# Designing an antibody Fv against the Gaiavirus HTH binding protein

Target, the HTH binding protein from Gaiavirus (possibly one domain of it): MPQFIDDPRWSTENVSKIMQHNGIHSPADLAKAIPISRATLYRAFGTNWSGRATERLVEAIAVRFRVPSYLLVKESPCSAPQPTKRPESGKRNRSGSRGDR

Starting Fv, with heavy and light chains each numbered sequentially: VH: EVQLVESGGGLVQPGGSLRLSCAASGFTFDDYSMSWVRQAPGKGLEWVSLIIAPLGVIYYADSVKGRFTISRDNSKNTLYLQMNSLRAEDTAVYYCAREANTETADYLDVWGQGTLVTVSS VL: DIQMTQSPSSLSASVGDRVTITCQASQDISTYLNWYQQKPGKAPKLLIYDATKLETGVPSRFSGSGSGTDFTFTISSLQPEDIATYYCQQSYSSSLTFGQGTKVEIK

The two are predicted to dock like this:
Amino acid sequence: MPQFIDDPRWSTENVSKIMQHNGIHSPADLAKAIPISRATLYRAFGTNWSGRATERLVEAIAVRFRVPSYLLVKESPCSAPQPTKRPESGKRNRSGSRGDR
Amino acid sequence: EVQLVESGGGLVQPGGSLRLSCAASGFTFDDYSMSWVRQAPGKGLEWVSLIIAPLGVIYYADSVKGRFTISRDNSKNTLYLQMNSLRAEDTAVYYCAREANTETADYLDVWGQGTLVTVSS
Amino acid sequence: DIQMTQSPSSLSASVGDRVTITCQASQDISTYLNWYQQKPGKAPKLLIYDATKLETGVPSRFSGSGSGTDFTFTISSLQPEDIATYYCQQSYSSSLTFGQGTKVEIK
């Protein structure tokens, strides 16, 4: 099986939660946090952190945010991530960081 | 003022259990990863456990896996550490610490004053 | 777990001296390395994050350098209030680890 055909999709729910909590609003912001180019990140993510995930990108995000790789993708081979049942709609624009430091 | 206050320390016999609490104030608790760090008398810092916002992913040091459980109650702004099967080597001051919420770095920016746990016959 | 080895374990220096502490990681941790100060009887305080970046409000006599496995913490001119134990701490993995600490004393 070619690797590109079997690449899983991003868990848009989990990835967007991580990005929103970390104040990352675009692939350009993400490029500041991980050692992956803006161009690569813009190709990897569609609207609202959607798209297909490659192993390199999943690993880079998993390392940076200390999340198991299987939680970042929808087609996890072991188990589906079910981190919470709470609605996500109430947390739009709240960045959480005050920058006290 | 951002503040973390630990409580629940005390004297306990080997094999016993104790639950530590950490009350948080002055910030949006839900938005921050939290850690427990301990320090045995006269010794260095030892990381114990971490719970990562927003997904609640949990990690433990090997020395406490299977015996300690970290948890949080966001409605009460409180972090917990349930310690079971306590051993003499668990004797330490236990610190609650908040991880800074930045896009580029992870570090413990706010620490409580600590609570002493003594495990002795 | 990633092991963090600090050197020296203790040192004694005069006010105004340059003090250098090293920290070695058991694997490449890029720049995911923090330095904390702990004064006697107090909780630790962050000084340096991401190997080289000074936390807000920390005096400029403190600095950090390095990447990969070898890191250095420097006090350019030791002051009496710098008596403390200093810890490096890696944030590369989810199993965070501290170095064993370096106690700094004034002669």

All structures and outcomes here are computed predictions, plausible but not checked by experiment.

## Heavy V57I

Heavy V57, in CDR-H2, rests against target P68. True or false: with V57I, the binder is predicted to bind less well than the baseline, the best design so far?

True, so the starting design remains the baseline. The longer isoleucine reaches target V67 and L71 as well as P68, and the pose shifts. These extra hydrophobic contacts do not explain the loss.

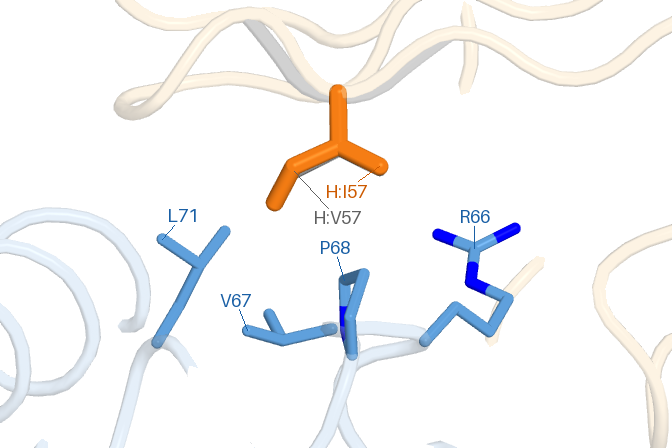
Heavy V57I near target V67, P68 and L71, with the old side chain gray, the new one orange and target residues blue. Dashes in these pictures mark polar contacts in a single prediction; the discussion ignores those that don't recur across predictions.

## Heavy A53V, V57I, E99D and light S30Y

Heavy V57 touches target P68, and heavy E99, in CDR-H3, forms a salt bridge with target R66. Heavy A53 and light S30 make no steady contact. In the model, do these substitutions tighten or loosen the complex?

They tighten it, and this variant becomes the baseline. Heavy V53 meets target H21, heavy I57 covers target V67, P68 and L71, and heavy D99 keeps the salt bridge. Light Y30 finds no steady partner. As the pose shifts, heavy N101 gains a hydrogen bond to target N22 and heavy T104 reaches target A33, while heavy L55 leaves target K17. Since V57I alone does worse, the gain probably depends on one or more of its companions.

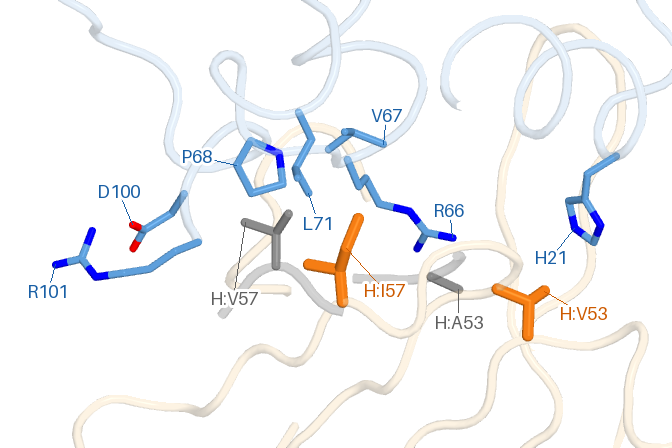
Heavy V57I and A53V with target H21, V67, P68 and L71.

## Heavy T104D, A105K and light S91T

Heavy T104 lies against target K32 and A33, the backbone of heavy A105 hydrogen-bonds to target R64, and light S91 grazes target R98. Going by predicted binding, keep or toss?

Toss: predicted binding is much worse, and the model cannot place the binder reliably. A lysine near target R64 may be repelled, though any of the three substitutions could be responsible.

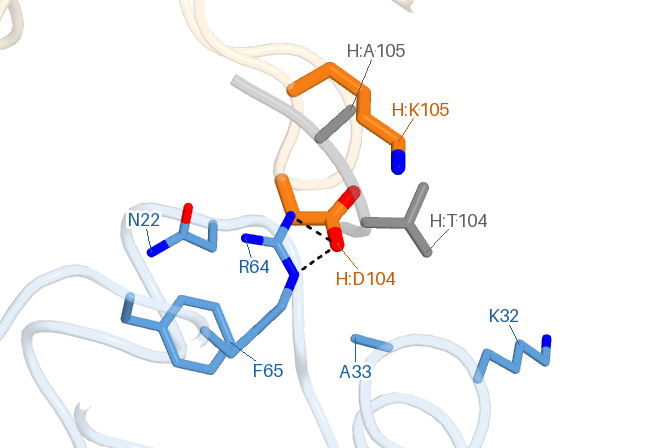
Heavy T104D and A105K near target K32, A33 and R64.

## Heavy L55V, D99E and E103F

Heavy L55 contacts target N14 and I18, and heavy D99 pairs with target R66. Heavy E103 touches target I24, bonds through its backbone to target R64, and sits near the like-charged target D29. Would these substitutions strengthen the modelled grip?

No, they weaken it greatly, leaving no dependable pose. Glutamate at heavy 99 already pairs with target R66 in the starting design, so the shorter valine or the bulky phenylalanine is a likelier cause.

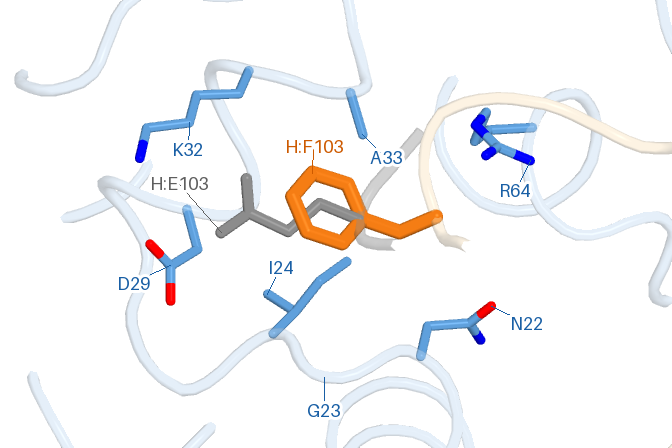
Heavy E103F among target I24, D29, A33 and R64.

## Heavy N101D

Heavy N101 hydrogen-bonds to target H21 and N22. Should N101D count as a predicted gain-of-binding variant?

No, predicted binding falls sharply and no credible complex emerges. Aspartate has almost the same shape, but it cannot donate a side-chain hydrogen bond, and it adds charge to a loop already carrying heavy D99, E103 and D106. Either difference may matter in this baseline.

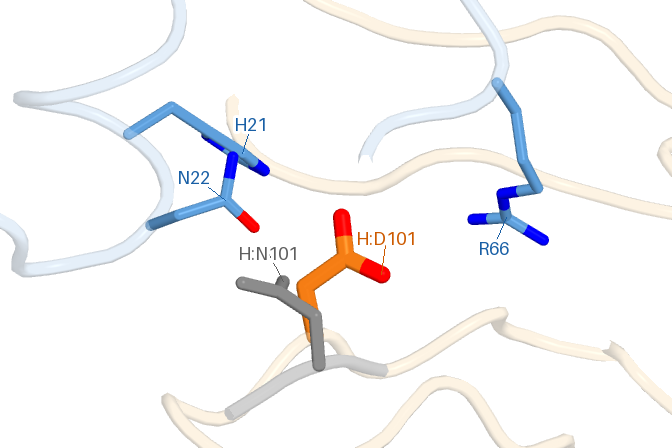
Heavy N101D laid onto the baseline pose, with target H21, N22 and R66.

## Heavy Y59F, D106M and light Y92I

Heavy Y59 hydrogen-bonds to the backbone of target R66 and touches target R66 and D100. Heavy D106 forms salt bridges with target R64 and R66. Light Y92 contacts target V63 and has a backbone hydrogen bond with target R98. Is predicted binding lower or higher after these substitutions?

Far lower, with the binder's placement left uncertain. Two hydroxyls and a carboxylate disappear together, probably depriving target R64 and R66 of polar partners.

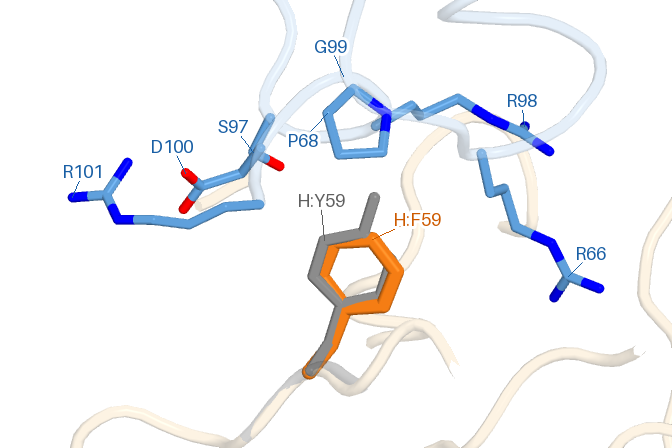
Heavy Y59F laid onto the baseline pose, near target R66, P68 and D100.

## Heavy S33Q, E103V and light S95H

Heavy S33 and light S95 have no steady contacts, while heavy E103 sits against target I24, close to target D29. True or false: this variant is predicted to bind less well than the baseline?

False; it does about as well, and the baseline stays. Heavy V103 keeps target I24 and the backbone bond to target R64, and touches target A33, which heavy T104 loses as the pose shifts. Heavy Q33 brushes target R66, and light H95 stays free. The acid at heavy 103 appears dispensable.

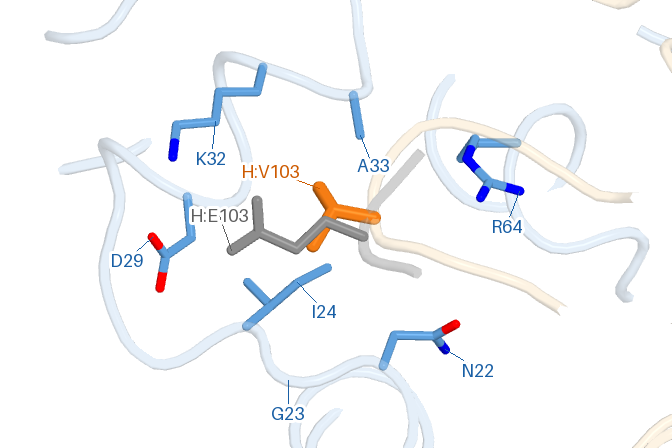
Heavy E103V near target I24, D29, A33 and R64.

## Heavy D99N, light S94A and S95G

Heavy D99 forms a salt bridge with target R66. In CDR-L3, light S94 only skims target R98 and D100, and light S95 has no steady partner. Does the modelled complex tighten or loosen?

It loosens greatly, with no trustworthy pose. Neutral asparagine cannot form the salt bridge, which is the likeliest reason, although glycine could also make CDR-L3 too flexible.

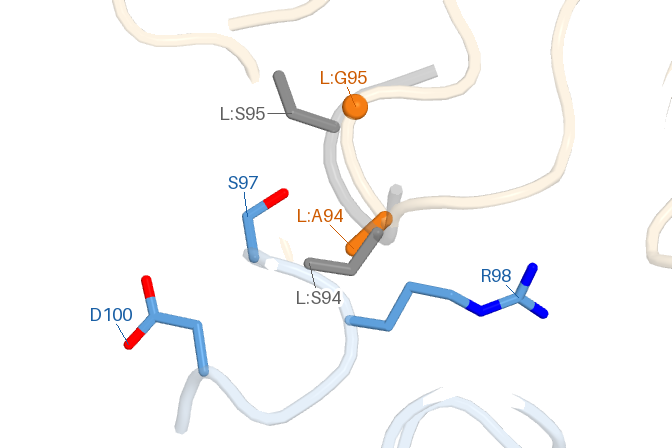
Light S94A and S95G laid onto the baseline pose, near target S97, R98 and D100.

## Heavy I57Q

Heavy I57 sits on target V67, P68 and L71. On predicted binding, is I57Q one to keep or toss?

Toss: predicted binding drops steeply, and the model settles on no convincing arrangement. A polar amide probably suits this hydrophobic patch poorly, since it would give up water without finding good hydrogen-bond partners.

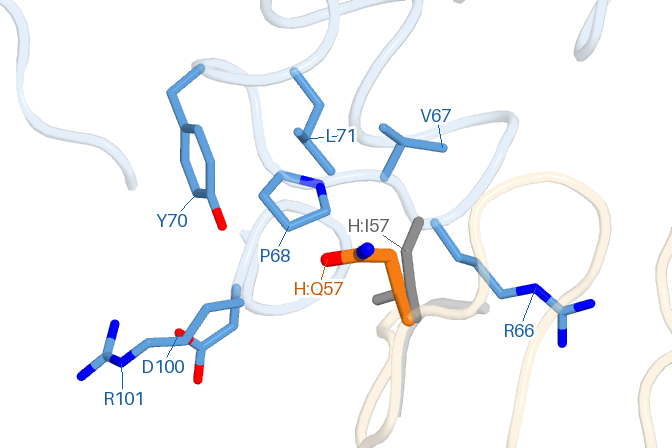
Heavy I57Q laid onto the baseline pose, beside target V67, P68 and L71.

## Heavy I52L, D99E and E103A

Heavy I52 leans on target R66, heavy D99 pairs with that arginine, and heavy E103 touches target I24 near target D29. Would these substitutions strengthen the predicted grip?

Yes, and the variant becomes the baseline. Heavy L52 and E99 preserve the contacts with target R66. Heavy A103 retains target I24 and R64 and adds a backbone-to-backbone hydrogen bond with target N22, which heavy N101 releases as the pose shifts. Relief of repulsion from target D29 may help, but the E103V variant also removes that charge without a gain, so alanine's small size or the other substitutions may matter.

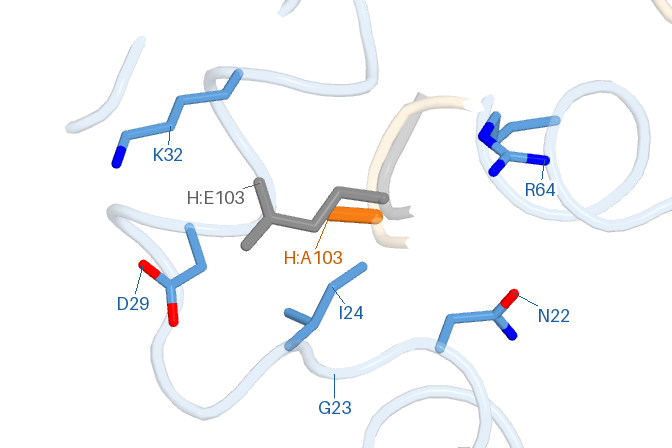
Heavy E103A with target N22, I24, D29 and R64.

## Heavy L50Q

Heavy L50, in CDR-H2, makes only glancing contact with target R66. Is L50Q a gain-of-binding variant in the model?

No, it loses predicted binding and is dropped. Yet heavy Q50 hydrogen-bonds to target R66, and in the shifted pose heavy A103 touches target N22 and the heavy A105 backbone bonds to target R64. Burying a polar group in place of leucine may cost more than these contacts repay.

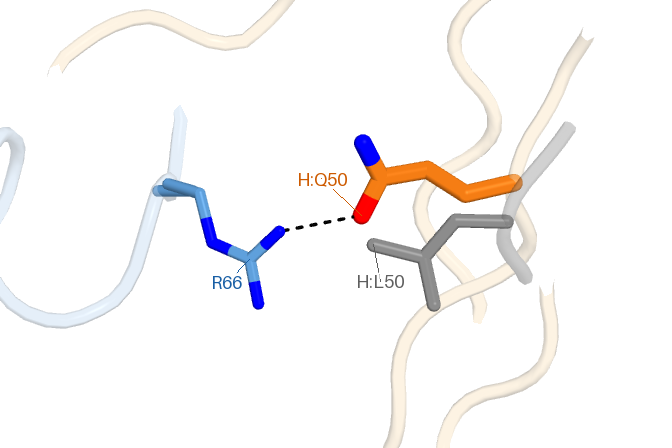
Heavy L50Q beside target R66.

## Heavy A100K

Heavy A100, in CDR-H3, has no steady contact with the target. Is predicted binding lower or higher after A100K?

Higher, making this the new baseline. The lysine has no steady target partner either, so contacts do not explain the gain. It might act indirectly on the shape or charge of this acidic loop.

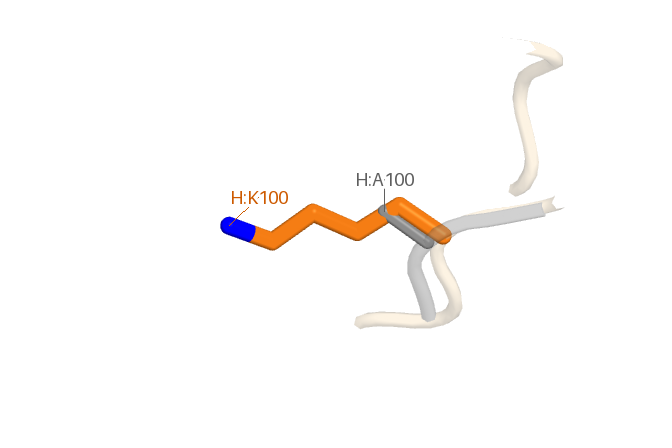
Heavy A100K, with no target residue close enough to be drawn.

## Heavy L52R, I57F, light Y32M and L96N

Heavy L52 touches target R66, and heavy I57 covers target V67, P68 and L71. Light Y32 rests on target R98, while light L96 just reaches target R66. True or false: this variant is predicted to bind less well than the baseline?

True, by a wide margin, and its pose is unresolved. Arginine beside target R66 invites repulsion, and phenylalanine may crowd the hydrophobic patch, but the four effects cannot be separated.

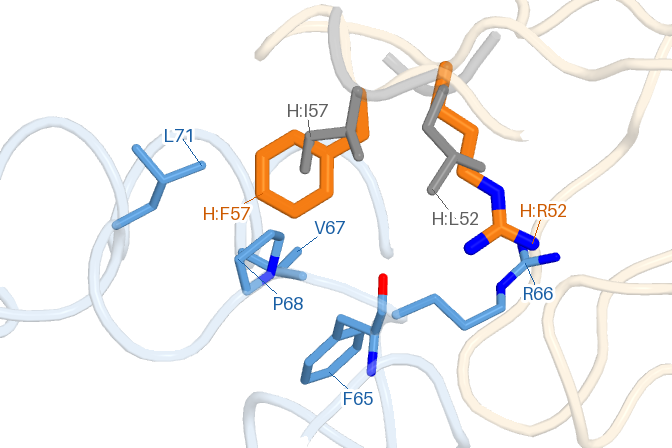
Heavy I57F and L52R laid onto the baseline pose, near target R66, V67, P68 and L71.

## Heavy P54M, N101D and light Y92F

Heavy P54 nestles against target K17, I18 and H21, and heavy N101 hydrogen-bonds to that histidine. Light Y92 lies against target R98 and bonds to its backbone. In the model, does the complex tighten or loosen?

It loosens greatly, and the pose shifts. Heavy D101 keeps target H21 and gains a salt bridge with target R66. However, heavy M54 loses target K17, and light F92 trades target R98 for V63. Losing proline's rigidity or tyrosine's hydroxyl could be the cost.

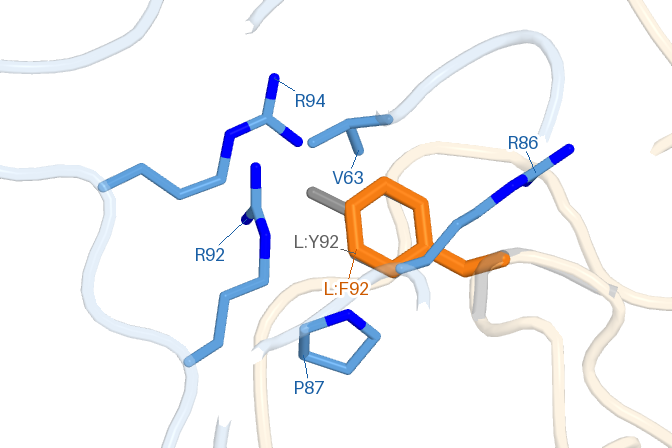
Light Y92F near target V63, with the baseline laid onto the variant's pose.

## Heavy T102V, D106T and light Y92R

The heavy T102 backbone bonds to target R64, heavy D106 pairs with target R64 and R66, and light Y92 holds target R98. Judged by modelled binding, keep or toss?

Toss: predicted binding is far worse, and the binder docks differently. Heavy V102 has no steady contact, heavy T106 grazes target P68 and Y70, and light R92 grazes target Y70 and E75. Removing an acid and adding a base probably both work against an arginine-rich site.

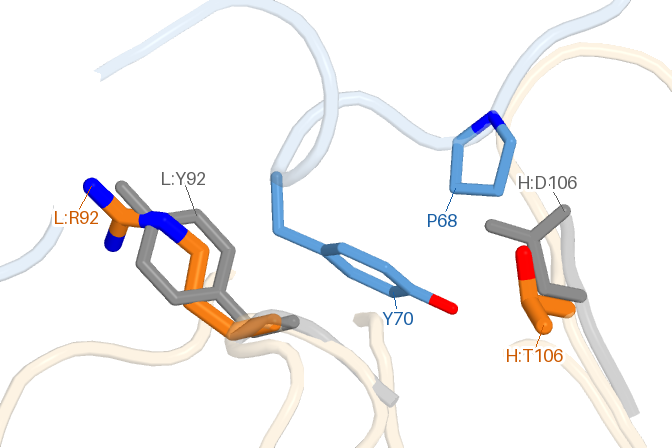
Light Y92R and heavy D106T near target P68 and Y70, with the baseline laid onto the variant's pose.

## Heavy N101D in the current baseline

Heavy N101 now touches and hydrogen-bonds to target H21, with no bond to target N22. Would N101D alone strengthen the predicted grip here?

No, predicted binding stays roughly level, and the baseline is retained. Heavy D101 keeps target H21 and adds a salt bridge with target R66, while light Y32 gains a hydrogen bond to target R98. The once costly substitution may be tolerated because the loop is now less acidic and position 101 no longer holds target N22. This also points to heavy P54M or light Y92F as the trouble in their shared variant.

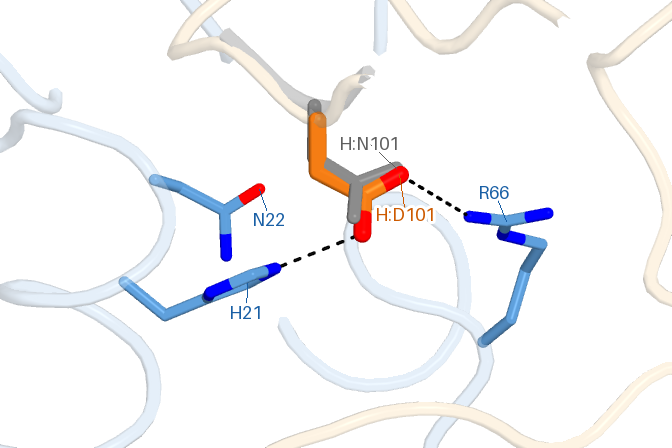
Heavy N101D with target H21, N22 and R66.

## Heavy D106G, light Y32F and L96F

Heavy D106 bridges target R64 and R66, light Y32 contacts target R98, and light L96 lightly touches target R66. Does the model make this a gain-of-binding variant?

No, it predicts a large loss. In a shifted pose, light F32 meets target R64 and light F96 meets target R66, but heavy G106 forms neither salt bridge. Heavy N101 also loses its packing against target H21, and heavy T104 leaves target A33. Aromatic contact probably cannot replace the missing charge pairs.

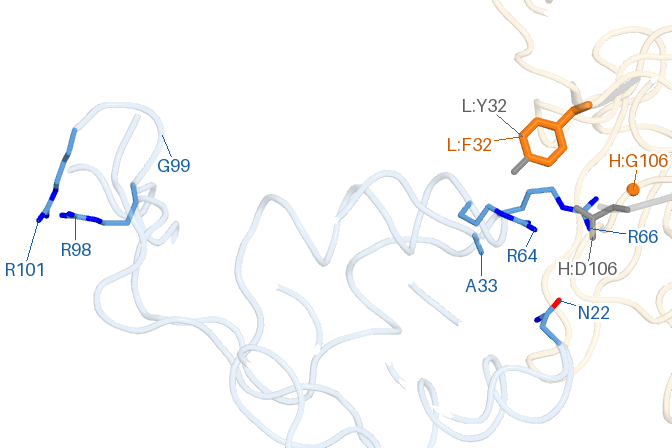
Light Y32F and heavy D106G near target R64, R66 and R98.

## The final design

The best design is the baseline reached with heavy A100K. It carries heavy I52L, A53V, V57I, A100K and E103A and light S30Y, with heavy E99 restored. It is predicted to bind far better than the start, through a confidently modelled interface.

Final sequence: VH: EVQLVESGGGLVQPGGSLRLSCAASGFTFDDYSMSWVRQAPGKGLEWVSLILVPLGIIYYADSVKGRFTISRDNSKNTLYLQMNSLRAEDTAVYYCAREKNTATADYLDVWGQGTLVTVSS VL: DIQMTQSPSSLSASVGDRVTITCQASQDIYTYLNWYQQKPGKAPKLLIYDATKLETGVPSRFSGSGSGTDFTFTISSLQPEDIATYYCQQSYSSSLTFGQGTKVEIK

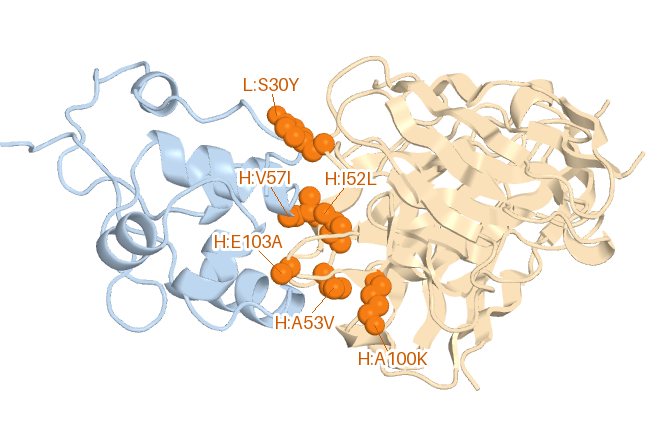
The final complex, with the target pale blue, the binder pale orange and side chains that differ from the start as orange spheres.

## What this target wants

The predictions favor acids at heavy 99 and 106 to meet target R66 and R64. Either glutamate or aspartate pairs with R66 from heavy 99. Every variant lacking one of these acids does far worse, although each carries other substitutions. Heavy Y59 adds a hydrogen bond to the target R66 backbone.

They also favor nonpolar side chains at heavy 52 to 55 and 57, covering target R66, I18, H21 and the V67, P68 and L71 patch. Isoleucine at heavy 57 helps only in company, if at all. In CDR-H3, the preferred design has a hydrogen-bonding residue at heavy 101 for target H21, a small neutral one at heavy 103 beside target I24, and lysine at heavy 100 for reasons unknown. Light Y32 and Y92 hold target R98, and light Y30 ends up against target G99.

The predictions argue against glutamine at heavy 50 or 57 and, less directly, against positive charge facing the target's arginines or replacing light Y92. An extra contact alone is no assurance of better predicted binding.